Reshaping a minibinder against a Micromonospora GGDEF protein

The target is a GGDEF domain-containing protein from Micromonospora.

Target sequence: MLSHQHHVAELEARVAQLTAERDRYRHLALHDPLTGVLNRNGLAEHWRHVDPSHQLGLLDLDKFKAINDGHGHDAGDAVLVSVARQLGRLGTVARLGGDEFAIVGPPVPGVVPVWWVVLPDGQQITVGGTIGWADEVIPGDLAETLHRADIAMYAAKRRPVPARSRPGRRRVRDAVSVPVQRPGAGAR

Starting binder: MSRRERRRERFEEIMRRGREFFEEQYERFQDRVERHEERVERRMEELDEEEASDDAKEEFRKRAEEQFEWYVKMFLSNVIEIFEQLERSR

The two are predicted to dock like this:
């Protein structure tokens, strides 16, 4: 009796250990080690369960090489980590390599993303991005969907910055209005 | 300069720069909302002229609502980052 109970407890402990090791290896296989978001493999796994109303957006960071050249590679890594964290507030995010990210969410027209980043040395910069949304989601074919998003991102890089992106202090105060009715929409 | 003085200066600089960034992003958010409202109004008028079904109008409203929510999320993400950096600089 007691020796059977010890045997069962030992087997259960070994199963738990092997399960934990498997889960750790799975995490490493599916996530980017620098930023903690999904890698390409993780994105492919997520794509199997994607909400059919969502699209794939490709994003790269504007002038990322200049950040590395001007502030060093540690600063570039901090930018990637900071941007990945901020993108994660919007939706499911993957880093595909270098300064390229994928995001899963509803496509939005006219978005020019900008992030505020505080570097390790305390310097503060703003980082812009260019995003393109796939024009068609191909179920079961992440590679083709990524290709379509890449085409859109390439096209977005060729557009001039919209003229209304300039700050206008009077317009901020005068233009506050109630938009289309929305649950949970924040004012300000 | 002492460690306490450096932390105070860093906090004040983050506050100053964060406020400037907030004001810029708030203006961009307001412009996006204004343009979004204009697009929605224009498209609803077109759908009325086309005698679109109630289902077609509701589908458009749903998509417009999802886009608006994303604009809000973008702005709130910027605001959250400012507050997080202020907390880290204390």
């Amino acid at each position: 009796m007691l020796s059977h109970q010890h045997h069962v407890a030992e087997l259960e402990a070994r199963v738990a250990q092997l399960t934990a090791e498997r889960d750790r290896y799975r995490h490493l296989a599916l996530h980017d080690p620098l930023t903690g978001v999904l890698n390409r493999n993780g994105l492919a796994e997520h794509w199997r369960h994607v909400d059919p109303s969502h699209q794939l957006g490709l994003l790269d960071l504007d002038k990322f090489k200049a950040i590395n050249d001007g502030h060093g590679h540690d600063a570039g890594d901090a930018v990637l980590v900071s941007v990945a964290r901020q993108l994660g507030r919007l939706g499911t995010v993957a880093r595909l390599g270098g300064d390229e990210f994928a995001i899963v969410g509803p496509p939005v027209p006219g978005v020019v993303p900008v992030w505020w980043v505080v570097l390790p040395d305390g310097q503060q910069i703003t980082v812009g991005g260019t995003i393109g949304w796939a024009d068609e989601v191909i179920p079961g074919d992440l590679a083709e969907t990524l290709h379509r998003a890449d085409i859109a991102m390439y096209a977005a890089k060729r557009r001039p910055v919209p003229a209304r992106s300039r700050p206008g202090r009077r317009r901020v105060r005068d233009a506050v209005s109630v938009p289309v009715q929305r649950p949970g929409a924040g004012a300000r | 300069m002492s460690r306490r003085e450096r932390r105070r200066e860093r906090f004040e600089e983050i506050m100053r720069r964060g406020r400037e960034f907030f004001e810029e992003q708030y203006e961009r958010f307001q412009d996006r909302v204004e343009r979004h409202e204009e697009r929605v109004e224009r498209r609803m008028e077109e759908l009325d002229e086309e005698e679109a079904s109630d289902d077609a109008k509701e589908e458009f409203r749903k998509r417009a609502e999802e886009q608006f929510e994303w604009y809000v999320k973008m702005f709130l993400s910027n605001v959250i980052e400012i507050f997080e950096q202020l907390e880290r600089s204390r």

All structures and binding effects described here are computed predictions, not laboratory measurements.

The first mutant combines Gly18→Met and Tyr26→Glu and gives a large predicted loss. Binder Gly18 only grazes target Trp116, and Tyr26 has no lasting contact. The mutant cannot be placed reliably on the target, so the cause is unclear, though methionine may crowd a spot where glycine leaves room.

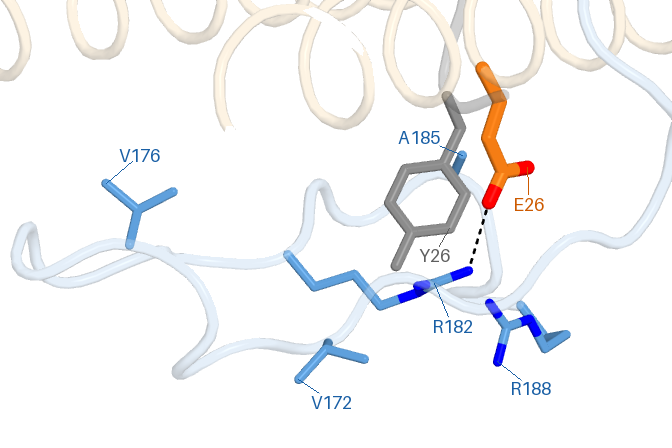
Tyr26→Glu with target Val172, Val176 and Arg182, showing the old side chain in gray, the new in orange and target residues in blue. Each close-up shows one of several predicted models, with close polar atoms joined by dashes; only those that persist from model to model count as bonds in the text.

With Phe21→His, Asn78→Tyr and Arg88→Lys made on the starting design, predicted binding is stronger. Asn78 hardly reaches the target, whereas Tyr78 lies against target Val114 and Trp115 and hydrogen-bonds to the Val114 backbone. His21 keeps phenylalanine's contacts with target Trp115 and Trp116, and replacing Arg88 removes a close approach of like charges at target Arg85. The added packing and relieved repulsion may both help, but the binder also shifts, and no replacement is isolated. All three are carried forward.

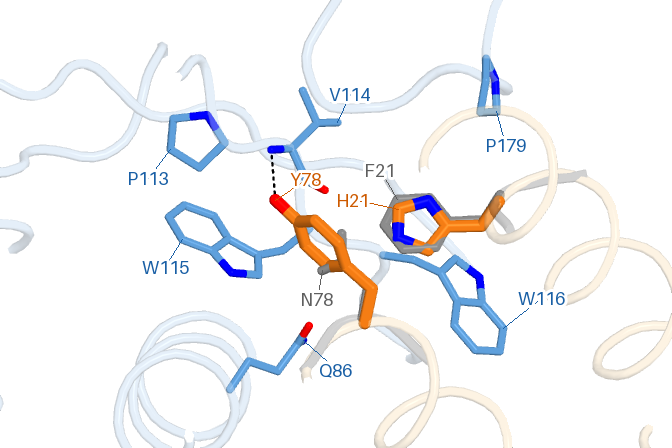
Phe21→His and Asn78→Tyr with target Val114, Trp115 and Trp116, the old binder overlaid on the new pose.

Met15→Lys with Arg17→Ser brings a predicted gain. Position 15 stays off the interface. Serine trades arginine's hydrogen bond to the target Gln124 backbone for one to Trp116. As the binder shifts, its Ile14 reaches target Val118 and Gln124, and its His21 bonds to the target Val114 backbone, suggesting that a smaller side chain lets the first helix settle better. This becomes the best design so far.

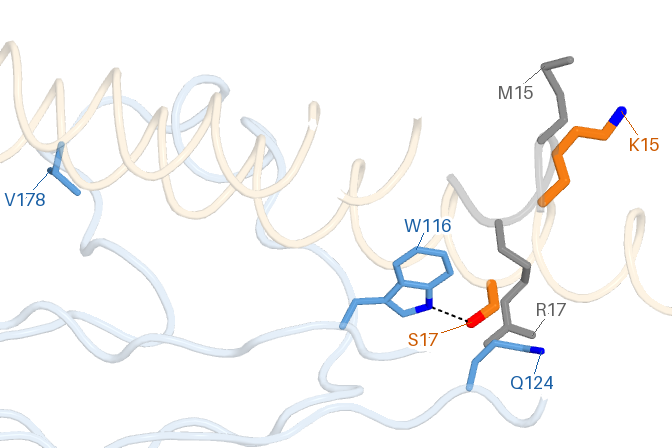
Arg17→Ser and Met15→Lys with target Trp116 and Gln124.

The pair Ser17→Glu and Arg32→Tyr is computed to be unfavorable. Tyr32 gains packing against target Val108, but Glu17 lacks serine's hydrogen bond to target Trp116, and binder His21 loses its backbone bond. The missing bonds may outweigh the new packing, and the mutant is set aside.

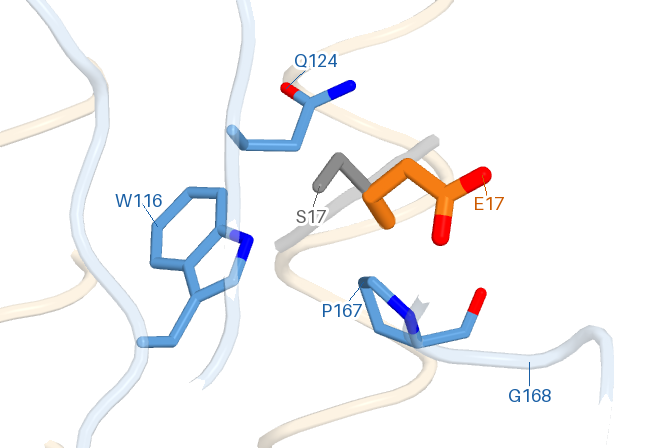
Ser17→Glu with target Trp116 and Gln124.

Under Ser17→Phe and Glu81→Asp, the modelled interface deteriorates sharply. Phe17 has no steady contact with target Trp116. On the second helix, Glu81 forms salt bridges with target Arg85 and Arg89 and a hydrogen bond to Ser82. Aspartate, one carbon shorter, keeps only the Arg85 bridge and bonds to target Gln86 instead. Reach may therefore matter as well as charge, though either replacement could be responsible.

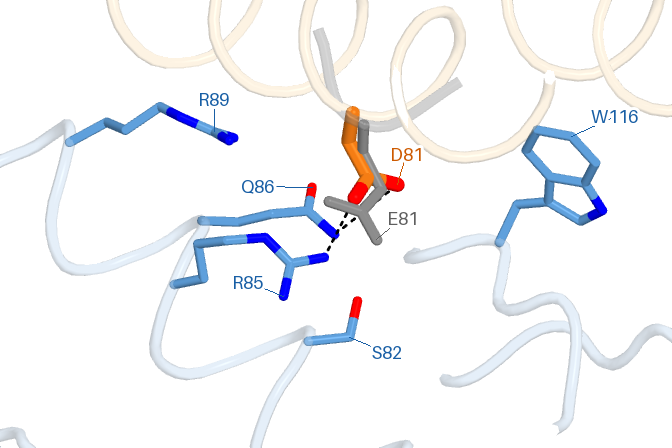
Glu81→Asp with target Ser82, Arg85, Gln86 and Arg89.

Gln67→Trp with Glu81→Ser makes predicted binding much weaker. No dependable bound arrangement emerges, but serine cannot form glutamate's salt bridges, and the bulky tryptophan replaces a glutamine that hydrogen-bonds to the target Pro107 backbone.

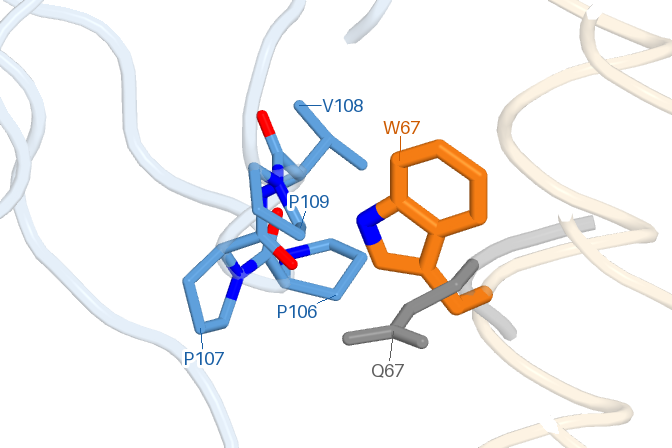
Gln67→Trp with target Pro107 and Val108, overlaid on the earlier design's pose.

Glu13→Tyr and Ser77→Gln produce a large predicted loss, leaving the binder's placement uncertain. Glu13 only brushes target Gln124, whereas Ser77 hydrogen-bonds to target Arg89 and the Gln86 backbone. Glutamine is also polar, but may be too long for this close fit.

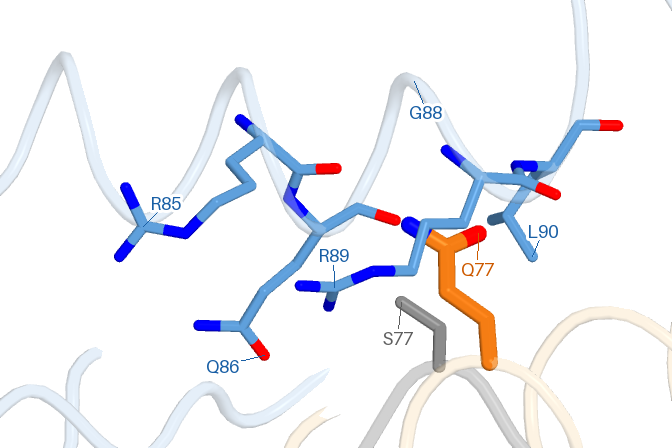
Ser77→Gln with target Gln86 and Arg89, overlaid on the earlier design's pose.

Together, Glu24→Leu, Gln67→Met and Tyr71→Phe are computed to be strongly unfavorable. Position 24 remains marginal. Met67 lacks glutamine's amide and loses the bond to the target Pro107 backbone, while Phe71 keeps contact with target Val108 but not Val111. Even beside nonpolar side chains, an exposed backbone may reward a polar partner.

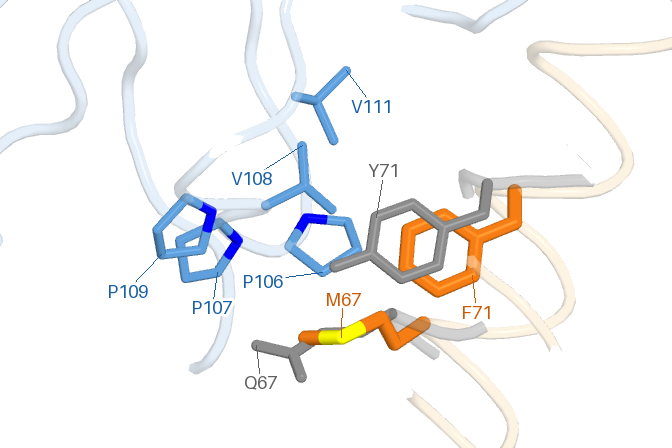
Gln67→Met and Tyr71→Phe with target Pro107, Val108 and Val111.

For Glu66→Leu with Glu81→Leu, predicted binding is far weaker, and no reliable complex is found. Glu66 rests against target Pro106, but the likelier cost is at position 81, where leucine offers no charge to the target's arginines.

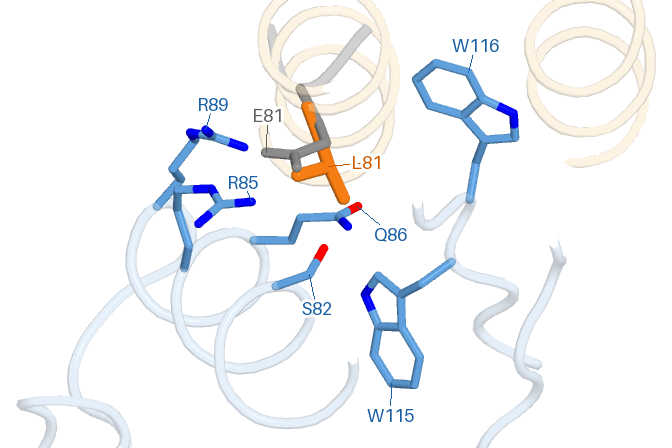
Glu81→Leu with target Arg85 and Arg89, overlaid on the earlier design's pose.

Tyr78→Met plus Glu81→His gives a large predicted loss. The new contacts are uncertain, but methionine lacks the ring and hydroxyl that suit target Val114 and Trp115, and histidine lacks glutamate's negative charge.

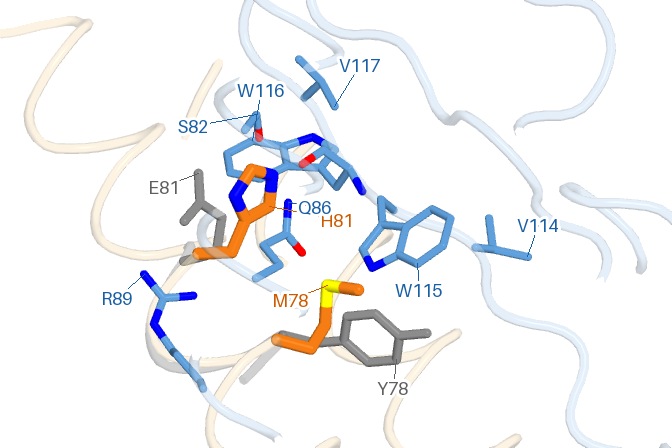
Glu81→His and Tyr78→Met with target Arg89, Val114 and Trp115, overlaid on the earlier design's pose.

With Ser77→Pro and Gln85→Ala, the modelled interface deteriorates so badly that the binder has no trustworthy position. Proline removes serine's hydroxyl and may distort the helix, while alanine is probably too short to reach target Trp116 and Val118 as glutamine does. The best design so far is still the one that introduced Lys15 and Ser17.

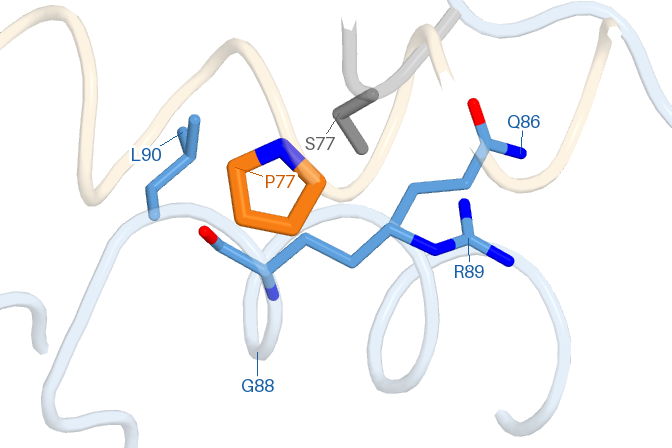
Ser77→Pro with target Gln86 and Arg89, overlaid on the earlier design's pose.

Arg32→Tyr paired with Tyr71→Leu yields a predicted gain. Where Arg32 only skims the target, Tyr32 rests on Val111 and hydrogen-bonds to the Val112 backbone. Leu71 keeps contact with target Val108 but gives up Val111. The same Tyr32 lay against Val108 in the earlier mutant with Glu17, so the smaller leucine may free a better site for it. Both replacements join the best design so far.

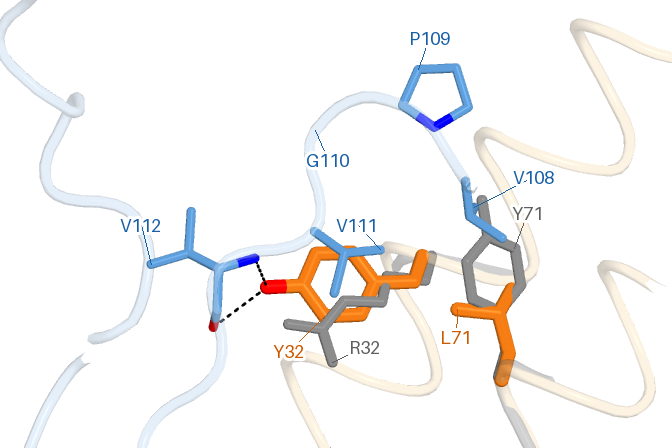
Arg32→Tyr and Tyr71→Leu with target Val108, Val111 and Val112.

Arg10→Leu, Gln67→Glu and Ser77→Ala leave predicted binding much weaker. Each removes hydrogen bonding to the target: position 10 to the Asp121 backbone, position 67 to the Pro107 backbone, and position 77 to Gln86 and Arg89. Alanine still packs in serine's place but has no hydroxyl, and charged glutamate, unlike glutamine, cannot donate a bond to a backbone carbonyl. Their shares of the loss cannot be separated.

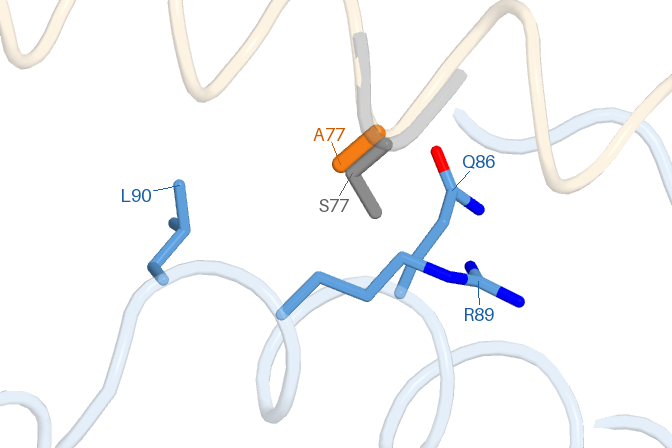
Ser77→Ala with target Gln86, Arg89 and Leu90.

A mutant carrying Glu27→Met and Arg35→His is computed to be highly unfavorable, with no dependable placement. Glu27 has no stable target contact and Arg35 merely grazes target Gly110, so the contacts do not explain this result.

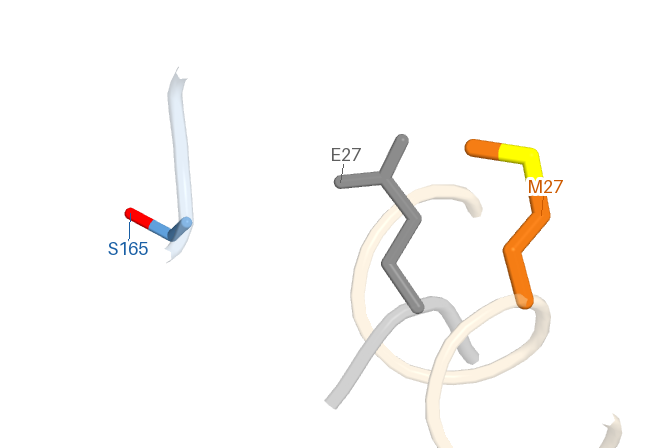
Glu27→Met with target Ser165, overlaid on the earlier design's pose.

Arg63→His with Leu71→Tyr brings a predicted loss. Position 63 makes no lasting contact either way. The restored Tyr71 sits on target Val111 rather than Val108, and binder Tyr32 loses both its Val111 packing and its backbone bond. This supports the idea that the two tyrosines compete for one site.

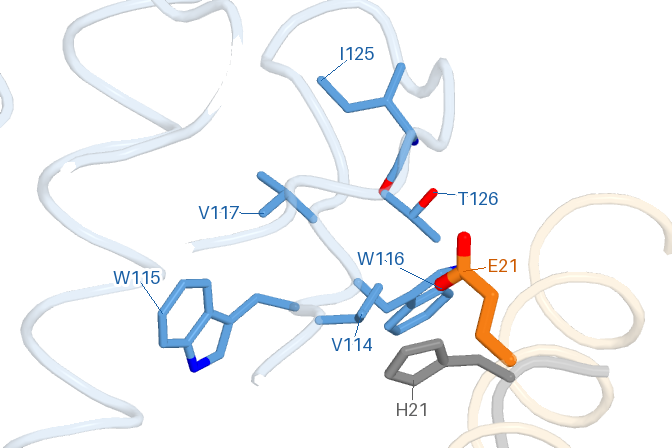
His21→Glu with target Val114, Trp115 and Trp116, overlaid on the earlier design's pose.

That last pair of replacements is preceded by His21→Glu, Lys73→Trp and Ser77→Pro, for which predicted binding is far weaker and no reliable complex emerges. Glutamate puts a charge where histidine's ring lies against target Val114, Trp115 and Trp116, and proline again removes the Ser77 hydroxyl. Lys73 scarcely meets the target, so tryptophan's part is unclear. Neither this mutant nor the one with Arg63→His and Leu71→Tyr is kept.

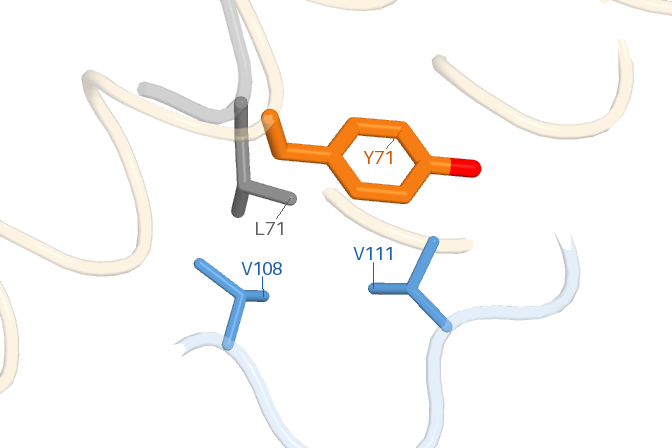
Leu71→Tyr with target Val108 and Val111.

With Gln67→Tyr, Leu71→Phe and Tyr78→Val, the modelled interface deteriorates. Tyr67 touches target Pro107 without glutamine's hydrogen bond. Phe71 spreads across target Val108, Pro109 and Val111, while binder Tyr32 loses its hold on Val111. The short Val78 makes no steady contact, and binder His21 loses its backbone bond. Extra packing on the target loop apparently does not repay these losses.

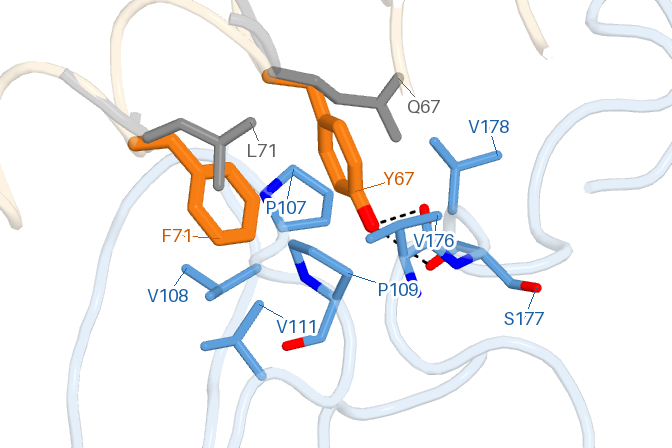
Gln67→Tyr and Leu71→Phe with target Pro107, Val108 and Val111, the old binder overlaid on the new pose.

The best design overall carries Met15→Lys, Arg17→Ser, Phe21→His, Arg32→Tyr, Tyr71→Leu, Asn78→Tyr and Arg88→Lys. Its interface is modelled with confidence, and its predicted binding is much stronger than the starting design's.

Final binder: MSRRERRRERFEEIKRSGREHFEEQYERFQDYVERHEERVERRMEELDEEEASDDAKEEFRKRAEEQFEWLVKMFLSYVIEIFEQLEKSR

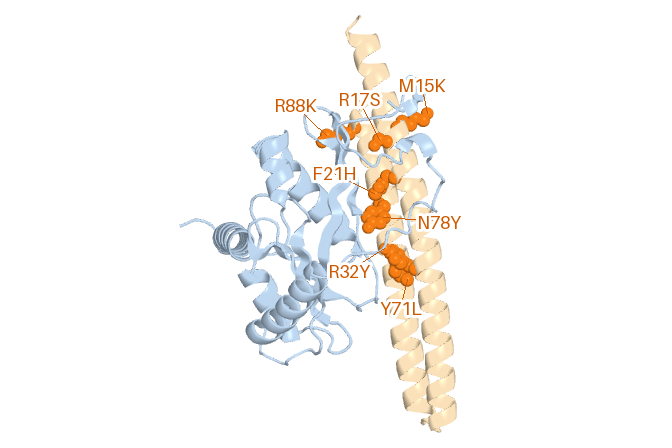
The final complex, with the target in pale blue, the binder in pale orange and side chains that differ from the start as orange spheres.

The predictions favor a binder that covers the target's nonpolar side chains while hydrogen-bonding to the backbone beside them, although every preference is inferred from combined replacements. Around target Val114 to Trp116, they favor a small polar Ser17 and the hydrogen-bonding rings of His21 and Tyr78, supported by packing from binder Ile14, Ile82 and Gln85. Along the target loop from Pro106 to Val112, they favor the amide of Gln67 and Tyr32 paired with a compact Leu71, with binder Trp70 and Met74 covering target Leu90. Facing the target helix that bears Arg85 and Arg89, they favor a small hydroxyl at position 77 and glutamate's charge and reach at 81. They argue against shortening or neutralizing Glu81, replacing Ser77, crowding Tyr32 with an aromatic residue at 71, and trading hydrogen bonds to the target backbone for nonpolar bulk.